# Varying a nanobody against a PapB/FocB family regulator

The target was a PapB/FocB family fimbrial expression transcriptional regulator from Escherichia coli.

Target sequence: MDDYVSVCWVEQKIKDGFIPGEMTDTHFNLLVALTTIYSEKVILALRLYLVDGYPRKDACERYNVSPGYFSVCLNRLDRTYRTARVLADYYFQV

Starting nanobody, numbered sequentially along the chain: QVQLVESGGGLVQVGGSLRLSCVVSGSDFSSYSVGWYRQAPGKRREMVADILTDGKTNYAGSVKGRFTISRDNAKKTSYLQMNNVKPEDTGVYYCRLFGIDSYWGQGTQVTVSS

Co-folded model of the target and the binder:
Amino acid sequence: MDDYVSVCWVEQKIKDGFIPGEMTDTHFNLLVALTTIYSEKVILALRLYLVDGYPRKDACERYNVSPGYFSVCLNRLDRTYRTARVLADYYFQV
Amino acid sequence: QVQLVESGGGLVQVGGSLRLSCVVSGSDFSSYSVGWYRQAPGKRREMVADILTDGKTNYAGSVKGRFTISRDNAKKTSYLQMNNVKPEDTGVYYCRLFGIDSYWGQGTQVTVSS
Repeated sequence: MDDYVSVCWVEQKIKDGFIPGEMTDTHFNLLVALTTIYSEKVILALRLYLVDGYPRKDACERYNVSPGYFSVCLNRLDRTYRTARVLADYYFQV
Repeated sequence: QVQLVESGGGLVQVGGSLRLSCVVSGSDFSSYSVGWYRQAPGKRREMVADILTDGKTNYAGSVKGRFTISRDNAKKTSYLQMNNVKPEDTGVYYCRLFGIDSYWGQGTQVTVSS
């Protein structure tokens, strides 16, 4: 409980979620593969933002993705990322 | 093994035209969206155009109306038709496949001269 809240505050203070353009293509593909996001244009918009470093507005406009839906999918990726980090501890420490 | 080979680059005069090709081997090409990127000296690689699996196309604002991306699934080839080229179009042009794995070509140089 406290660990999740602390992680959220640290990320809010140092990084406000994902940093545009800093995710590798392989990391992005693996995260998407762990989700139920299947829309090609949404995935391409998220990639333009997270991997290629374009602003969110530009990514949404290029692929005609609503900003609200983009945010929902981005939050889904963030939850998947956080869960995967915790899950990795069980694979590499246990 | 997936391979992408770009060709068709070279020297072109301002206002001229050039057609780039990206031939793909070792994959089910029709299952991938294809992107074209370019990199000018000293700049980050930027997305120029892409064509989705359903044939829908998207362009960077700087090239919209001048460049046309297409694909021929039978030939496993994507084309980038560059018309009315400008000096800022100079750079190395790369094709890529969007999918579970990321695949890139080695690039082809385009130089726009006055």

Every structure and every effect on binding described here was a computational prediction, not a measurement.

## 1. Serine 33 to alanine and arginine 96 to lysine

The first variant changed the binder's serine 33 to alanine in CDR1 and arginine 96 to lysine in CDR3. Ser33 had hydrogen-bonded to target Glu40, while Arg96 had formed a salt bridge with target Asp25, near the like-charged target Arg47.

In predicted binding, the pair made the nanobody superior to the starting design, and this variant became the working design.

Ala33 only grazed target Glu40 and Leu44, and Lys96 kept both the salt bridge and the positive neighbour. New hydrogen bonds joined binder Met47 to target Arg62, through backbone, and binder Asp101 to target Thr26. The serine's hydrogen bond appeared dispensable, but neither change could be credited alone.

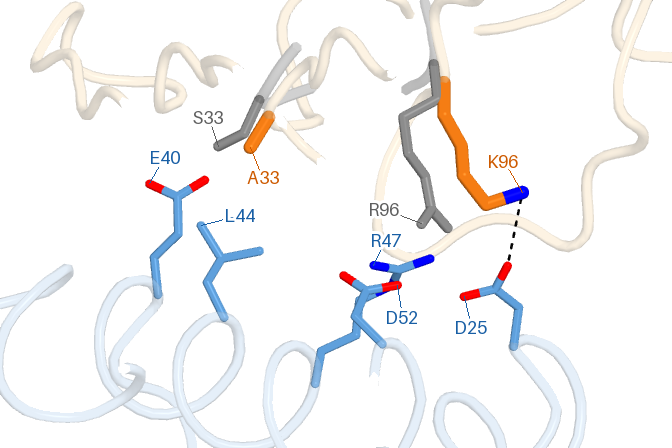
Serine 33 to alanine and arginine 96 to lysine, with old side chains in gray, new ones in orange, and target Asp25, Glu40, Leu44, Arg47 and Asp52 in blue. These views use one predicted model apiece and draw its polar contacts as dashes; the text goes by what most predictions agree on, which may be fewer bonds.

## 2. Phenylalanine 98 to serine

Next, phenylalanine 98 was changed to serine in CDR3. Its ring had rested against target Leu44 and Arg47.

Recognition of the target was predicted to improve, and Ser98 was carried forward.

The serine hardly reached either residue. However, binder Ala33 now settled against target Leu44, binder Asn58 met target Arg62, and binder Ser102 hydrogen-bonded to target Asn29, although the bond to target Thr26 disappeared. Removing a bulky ring may have let the surrounding loops fit more closely.

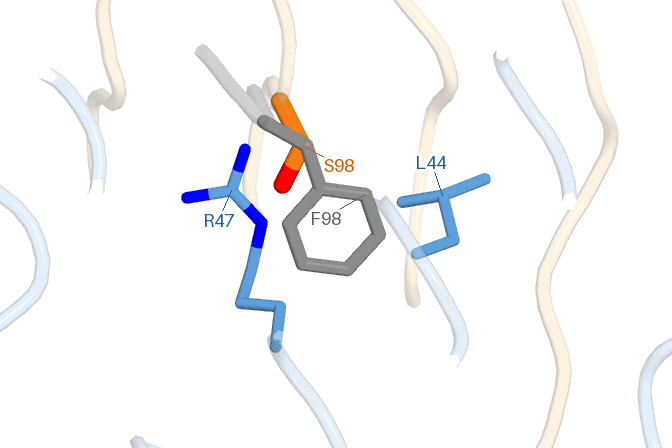
Phenylalanine 98 to serine, with target Leu44 and Arg47.

## 3. Threonine 53 to isoleucine

In CDR2, threonine 53 was changed to isoleucine. The threonine had lain against target Glu40, making both backbone and side-chain hydrogen bonds with it.

The computed verdict was greatly reduced binding, so Thr53 stayed.

Ile53 retained the packing and the backbone bond but lost the side-chain bond, and the link from binder Met47 to target Arg62 also went. Both amino acids are beta-branched, but only threonine offers a hydroxyl, which probably mattered beside a carboxylate.

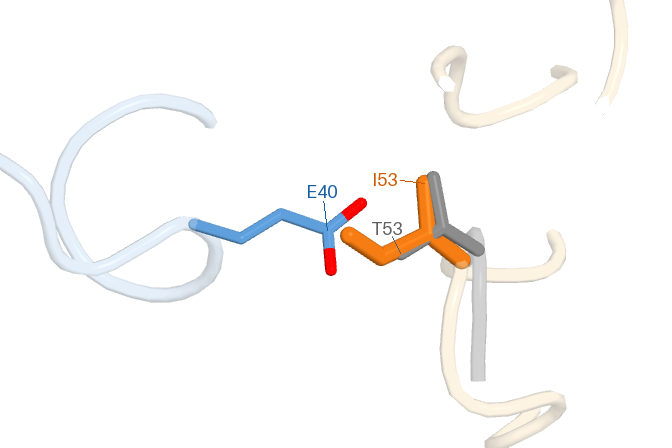
Threonine 53 to isoleucine, with target Glu40.

## 4. Aspartate 101 to isoleucine

This variant changed aspartate 101 to isoleucine in CDR3, where the aspartate had only brushed target Asn29.

With isoleucine installed, the nanobody was predicted to be a far inferior binder, and the change was dropped.

The variant could not be placed reliably on the target. So faint an original contact did not explain the loss, though aspartate may have helped shape the loop.

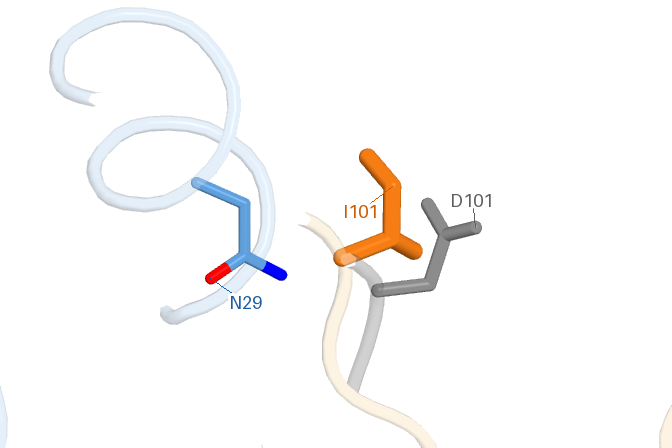
Aspartate 101 to isoleucine, with target Asn29.

## 5. Aspartate 50 to leucine

Here aspartate 50 was changed to leucine in CDR2. The aspartate had pressed against target Tyr63 and hydrogen-bonded to it.

For binding the target, this presumably left the variant far below the working design, which kept Asp50.

No dependable binding arrangement emerged. Leucine resembles aspartate in shape, but its side chain cannot accept a hydrogen bond from a tyrosine hydroxyl, suggesting that this site needed polarity as well as fit.

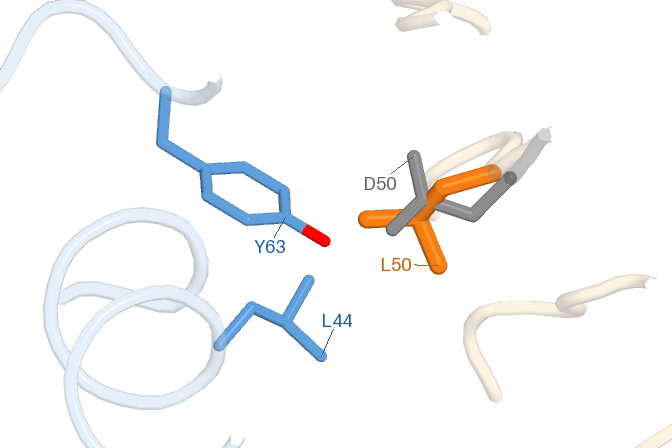
Aspartate 50 to leucine, laid onto the earlier design's pose, with target Leu44 and Tyr63.

## 6. Aspartate 101 to tyrosine

The binder's aspartate 101, with its marginal contact to target Asn29, was now changed to tyrosine.

Recognition was predicted to deteriorate, so the aspartate remained.

Tyr101 also just skimmed Asn29, and the backbone bond between binder Met47 and target Arg62 was lost. The ring added no evident grip. As with isoleucine, the local contacts gave no clear reason for preferring aspartate.

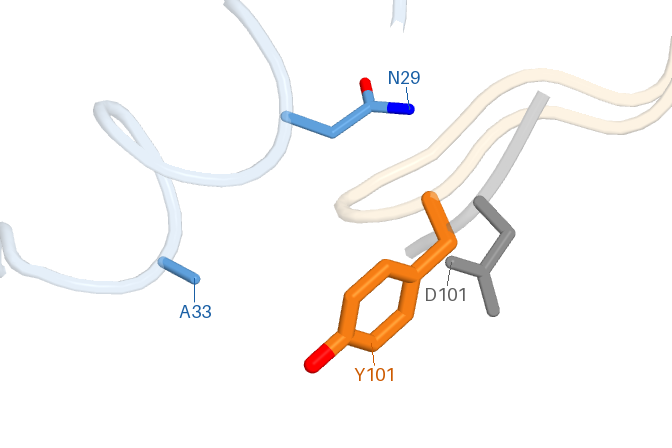
Aspartate 101 to tyrosine, with target Asn29 and Ala33.

## 7. Threonine 53 to alanine

This variant changed the binder's threonine 53 to alanine, shortening the residue that packed and hydrogen-bonded with target Glu40.

The prediction came out as reduced binding, and the working design stood.

Ala53 scarcely reached Glu40. Binder Gly99 gained a backbone hydrogen bond to target Arg47, but binder Ser102 lost its bond to that arginine, and binder Met47 its bond to target Arg62. Again the missing hydroxyl was a likely cause, though a small nonpolar group appeared less disruptive than isoleucine.

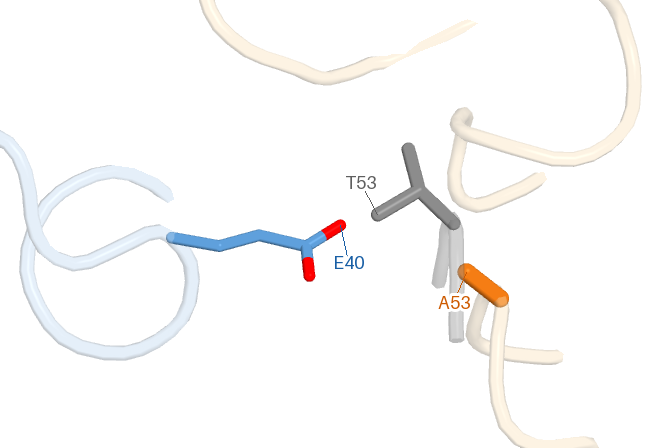
Threonine 53 to alanine, with target Glu40.

## 8. Alanine 33 to phenylalanine

In CDR1, alanine 33 was changed to phenylalanine. The alanine's methyl group had been tucked against target Leu44.

Carrying this ring, the nanobody was expected to prove a much poorer binder, so Ala33 was retained.

The complex could not be modelled with confidence. Phenylalanine often pairs well with leucine, but a space that had accommodated serine and alanine was probably too tight for it.

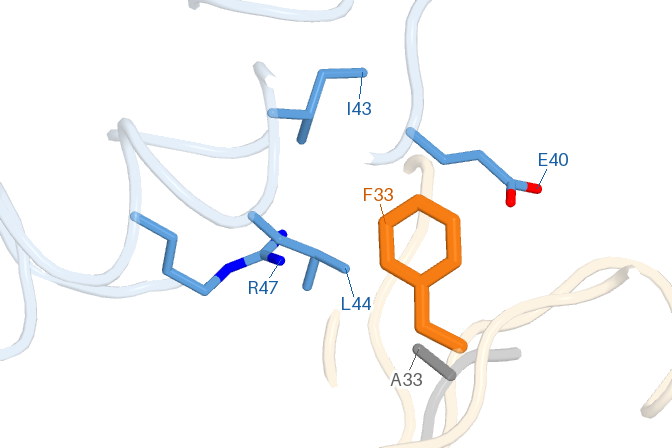
Alanine 33 to phenylalanine, with target Glu40, Ile43, Leu44 and Arg47.

## 9. Tyrosine 59 to asparagine and serine 102 to arginine

This variant combined tyrosine 59 to asparagine in CDR2 with serine 102 to arginine in CDR3. Tyr59 had lightly touched target Arg62, while Ser102 had sat against target Asp25 and hydrogen-bonded to target Asn29 and Arg47.

Together they made predicted binding far inferior to that of the working design, and neither was kept.

The variant found no convincing placement. A long, positive side chain at 102 might have crowded the site or repelled target Arg47, but losing the tyrosine could equally have been responsible.

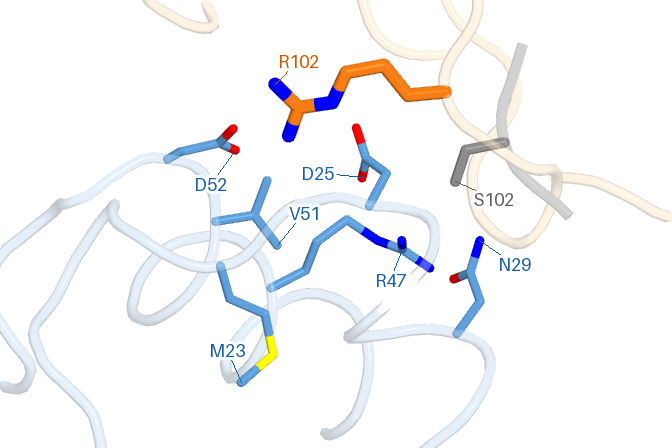
Serine 102 to arginine, laid onto the earlier design's pose, with target Asp25, Asn29 and Arg47 among the residues drawn.

## 10. Tyrosine 59 to glycine

The binder's tyrosine 59 was then changed to glycine, removing a side chain from a position at the fringe of target Arg62.

Modelled recognition deteriorated sharply, and Tyr59 stayed.

Gly59 made no consistent target contact, and binder Met47 lost its backbone bond to Arg62. The tyrosine's slight contact hardly accounted for this. Its ring may instead have supported the nanobody's own structure, whereas glycine allows extra flexibility.

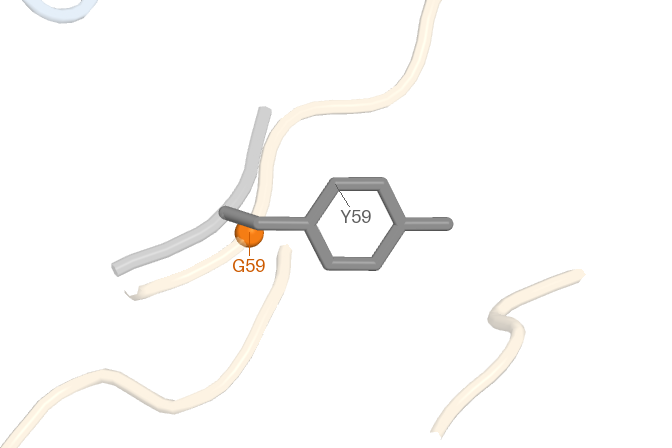
Tyrosine 59 to glycine, with no target residue close enough to be drawn.

## 11. Threonine 53 to leucine and aspartate 101 to glycine

In the binder, threonine 53 to leucine was paired with aspartate 101 to glycine. Thr53 had hydrogen-bonded to target Glu40, and Asp101 had been in glancing contact with target Asn29.

The computed verdict was a steep fall in binding, and both changes were discarded.

No trustworthy arrangement was obtained. Leucine lacked the hydroxyl and glycine may have loosened CDR3, but their contributions could not be separated.

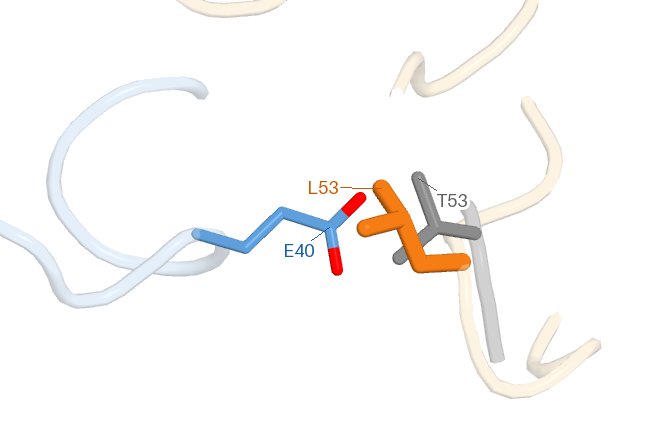
Threonine 53 to leucine, with target Glu40.

## 12. Serine 102 to aspartate

This variant changed the binder's serine 102 to aspartate. The serine had nestled beside target Asp25 while hydrogen-bonding to target Asn29 and Arg47.

With aspartate in place, the nanobody was predicted to be a markedly inferior binder, so Ser102 remained.

Its position on the target became uncertain. Although a carboxylate might attract Arg47, it would also approach Asp25. A small, neutral hydroxyl probably suited this mixture of charges better.

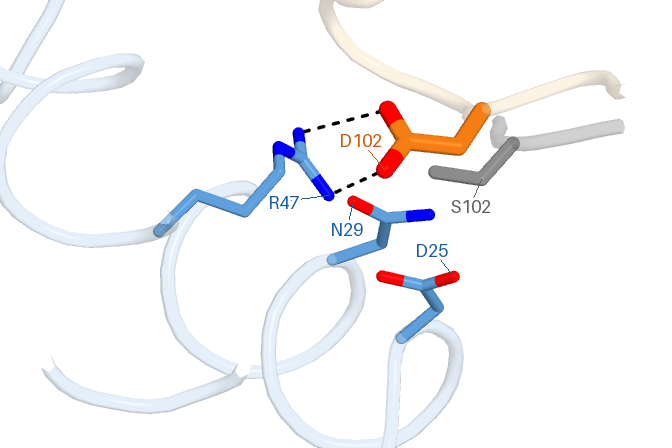
Serine 102 to aspartate, with target Asp25, Asn29 and Arg47.

## 13. Isoleucine 100 to valine and serine 102 to glutamate

Within CDR3, isoleucine 100 to valine accompanied serine 102 to glutamate. Ile100 had only skirted target Asn29, whereas Ser102 had engaged target Asp25, Asn29 and Arg47.

As a binder, the variant presumably fell far short of the working design, and it was set aside.

It too lacked a reliable placement. Glutamate could have met the same repulsion proposed for aspartate, although an effect of the shorter valine could not be excluded.

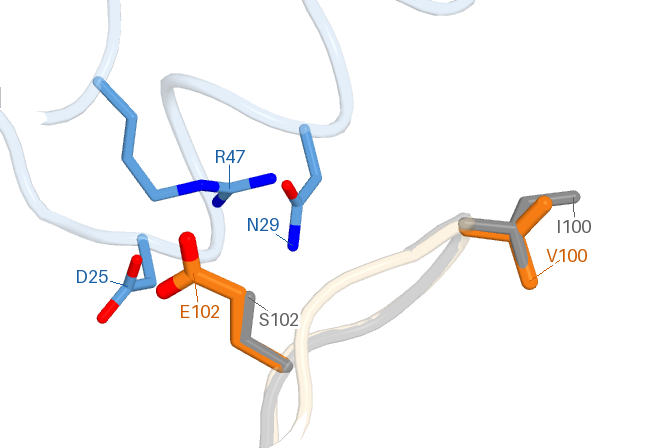
Serine 102 to glutamate and isoleucine 100 to valine, laid onto the earlier design's pose, with target Asp25, Asn29 and Arg47.

## 14. Threonine 53 to phenylalanine

Here the binder's threonine 53, the hydrogen-bonding partner of target Glu40, was changed to phenylalanine.

Recognition was expected to worsen greatly, and threonine was kept.

No credible complex emerged. Every replacement tried here lacked the hydroxyl, and the bulkier ones fared worse than alanine, consistent with a site that wanted a compact hydrogen-bond donor.

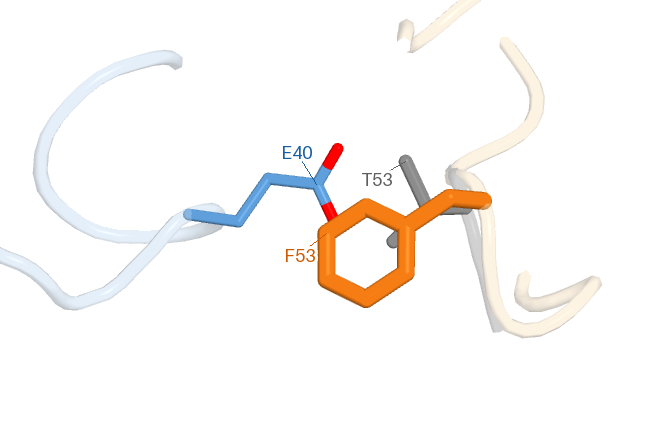
Threonine 53 to phenylalanine, laid onto the earlier design's pose, with target Glu40.

## 15. Lysine 96 to leucine

In CDR3, lysine 96 was changed to leucine. The lysine had formed a salt bridge with target Asp25 while lying near target Arg47.

The modelled result was reduced binding, so Lys96 stayed.

Leu96 lost the salt bridge and only grazed Arg47. Binder Ala33 and Leu52 also slipped off target Leu44, and binder Met47 lost its bond to target Arg62. Attraction to Asp25, which arginine had also supplied, apparently outweighed any repulsion from Arg47.

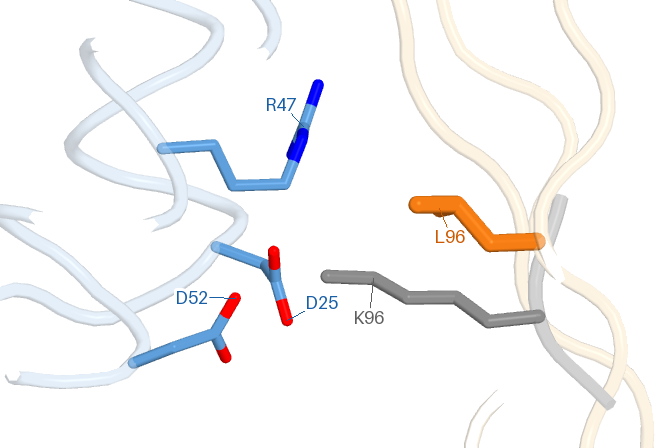
Lysine 96 to leucine, with target Asp25, Arg47 and Asp52.

## 16. Glycine 99 to arginine

This variant changed glycine 99 to arginine in CDR3. The glycine had made only faint contact with target Asn29 and Arg47.

With arginine installed, the nanobody was predicted to be a superior binder, and it became the working design.

Arg99 made a backbone hydrogen bond to target Arg47. Binder Leu52 gained packing with target Tyr63, and binder Ile100 with target Val32. In exchange, binder Met47 lost its bond to target Arg62, binder Asn58 left Tyr63, and binder Ser102 no longer leaned on target Asp25. No salt bridge appeared, so the benefit may have come from reshaping or stiffening the loop.

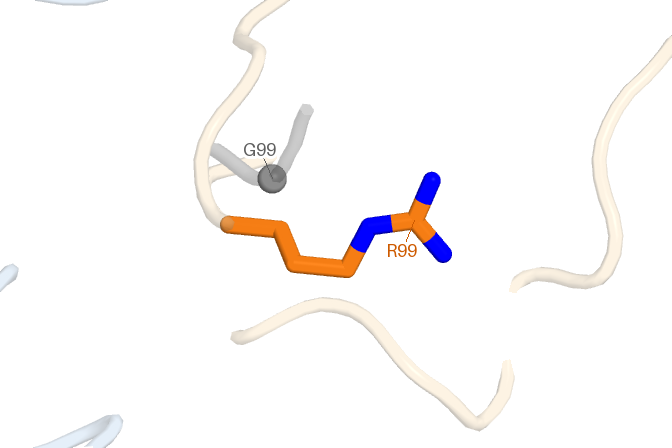
Glycine 99 to arginine, with no target residue close enough to be drawn.

## The best design and what the target wanted

Variant 16 was the best overall, carrying Ala33, Lys96, Ser98 and Arg99. It was predicted to bind far better than the starting nanobody, with moderate confidence in the modelled interface.

Final sequence: QVQLVESGGGLVQVGGSLRLSCVVSGSDFSSYAVGWYRQAPGKRREMVADILTDGKTNYAGSVKGRFTISRDNAKKTSYLQMNNVKPEDTGVYYCKLSRIDSYWGQGTQVTVSS

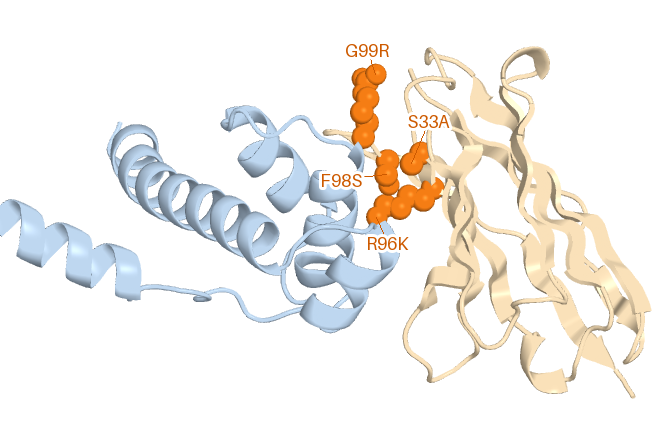
The final complex, with the target in pale blue, the binder in pale orange and the side chains that differ from the start as orange spheres.

The predictions favored polar partners at key points on this largely helical surface: a hydroxyl at binder position 53 for target Glu40, aspartate at 50 for target Tyr63, and a positive charge at 96 for target Asp25. They also favored small residues at 33 and 98 near target Leu44, neutral serine at 102 beside target Asn29, and arginine over glycine at 99.

Binder Leu52 and Ile100 supplied hydrophobic packing. In the framework, Tyr37 engaged target Asp52, Met47 met target Leu48, Tyr54 and Arg62, and Trp104 hydrogen-bonded to target Asp25, though these framework positions were never varied.

The predictions argued against nonpolar replacements at binder positions 50, 53 and 96, aromatic bulk at 33 and 98, and a negative charge at 102. They also favored keeping the binder's Tyr59 and Asp101, a reminder that residues with little target contact were not necessarily free to change.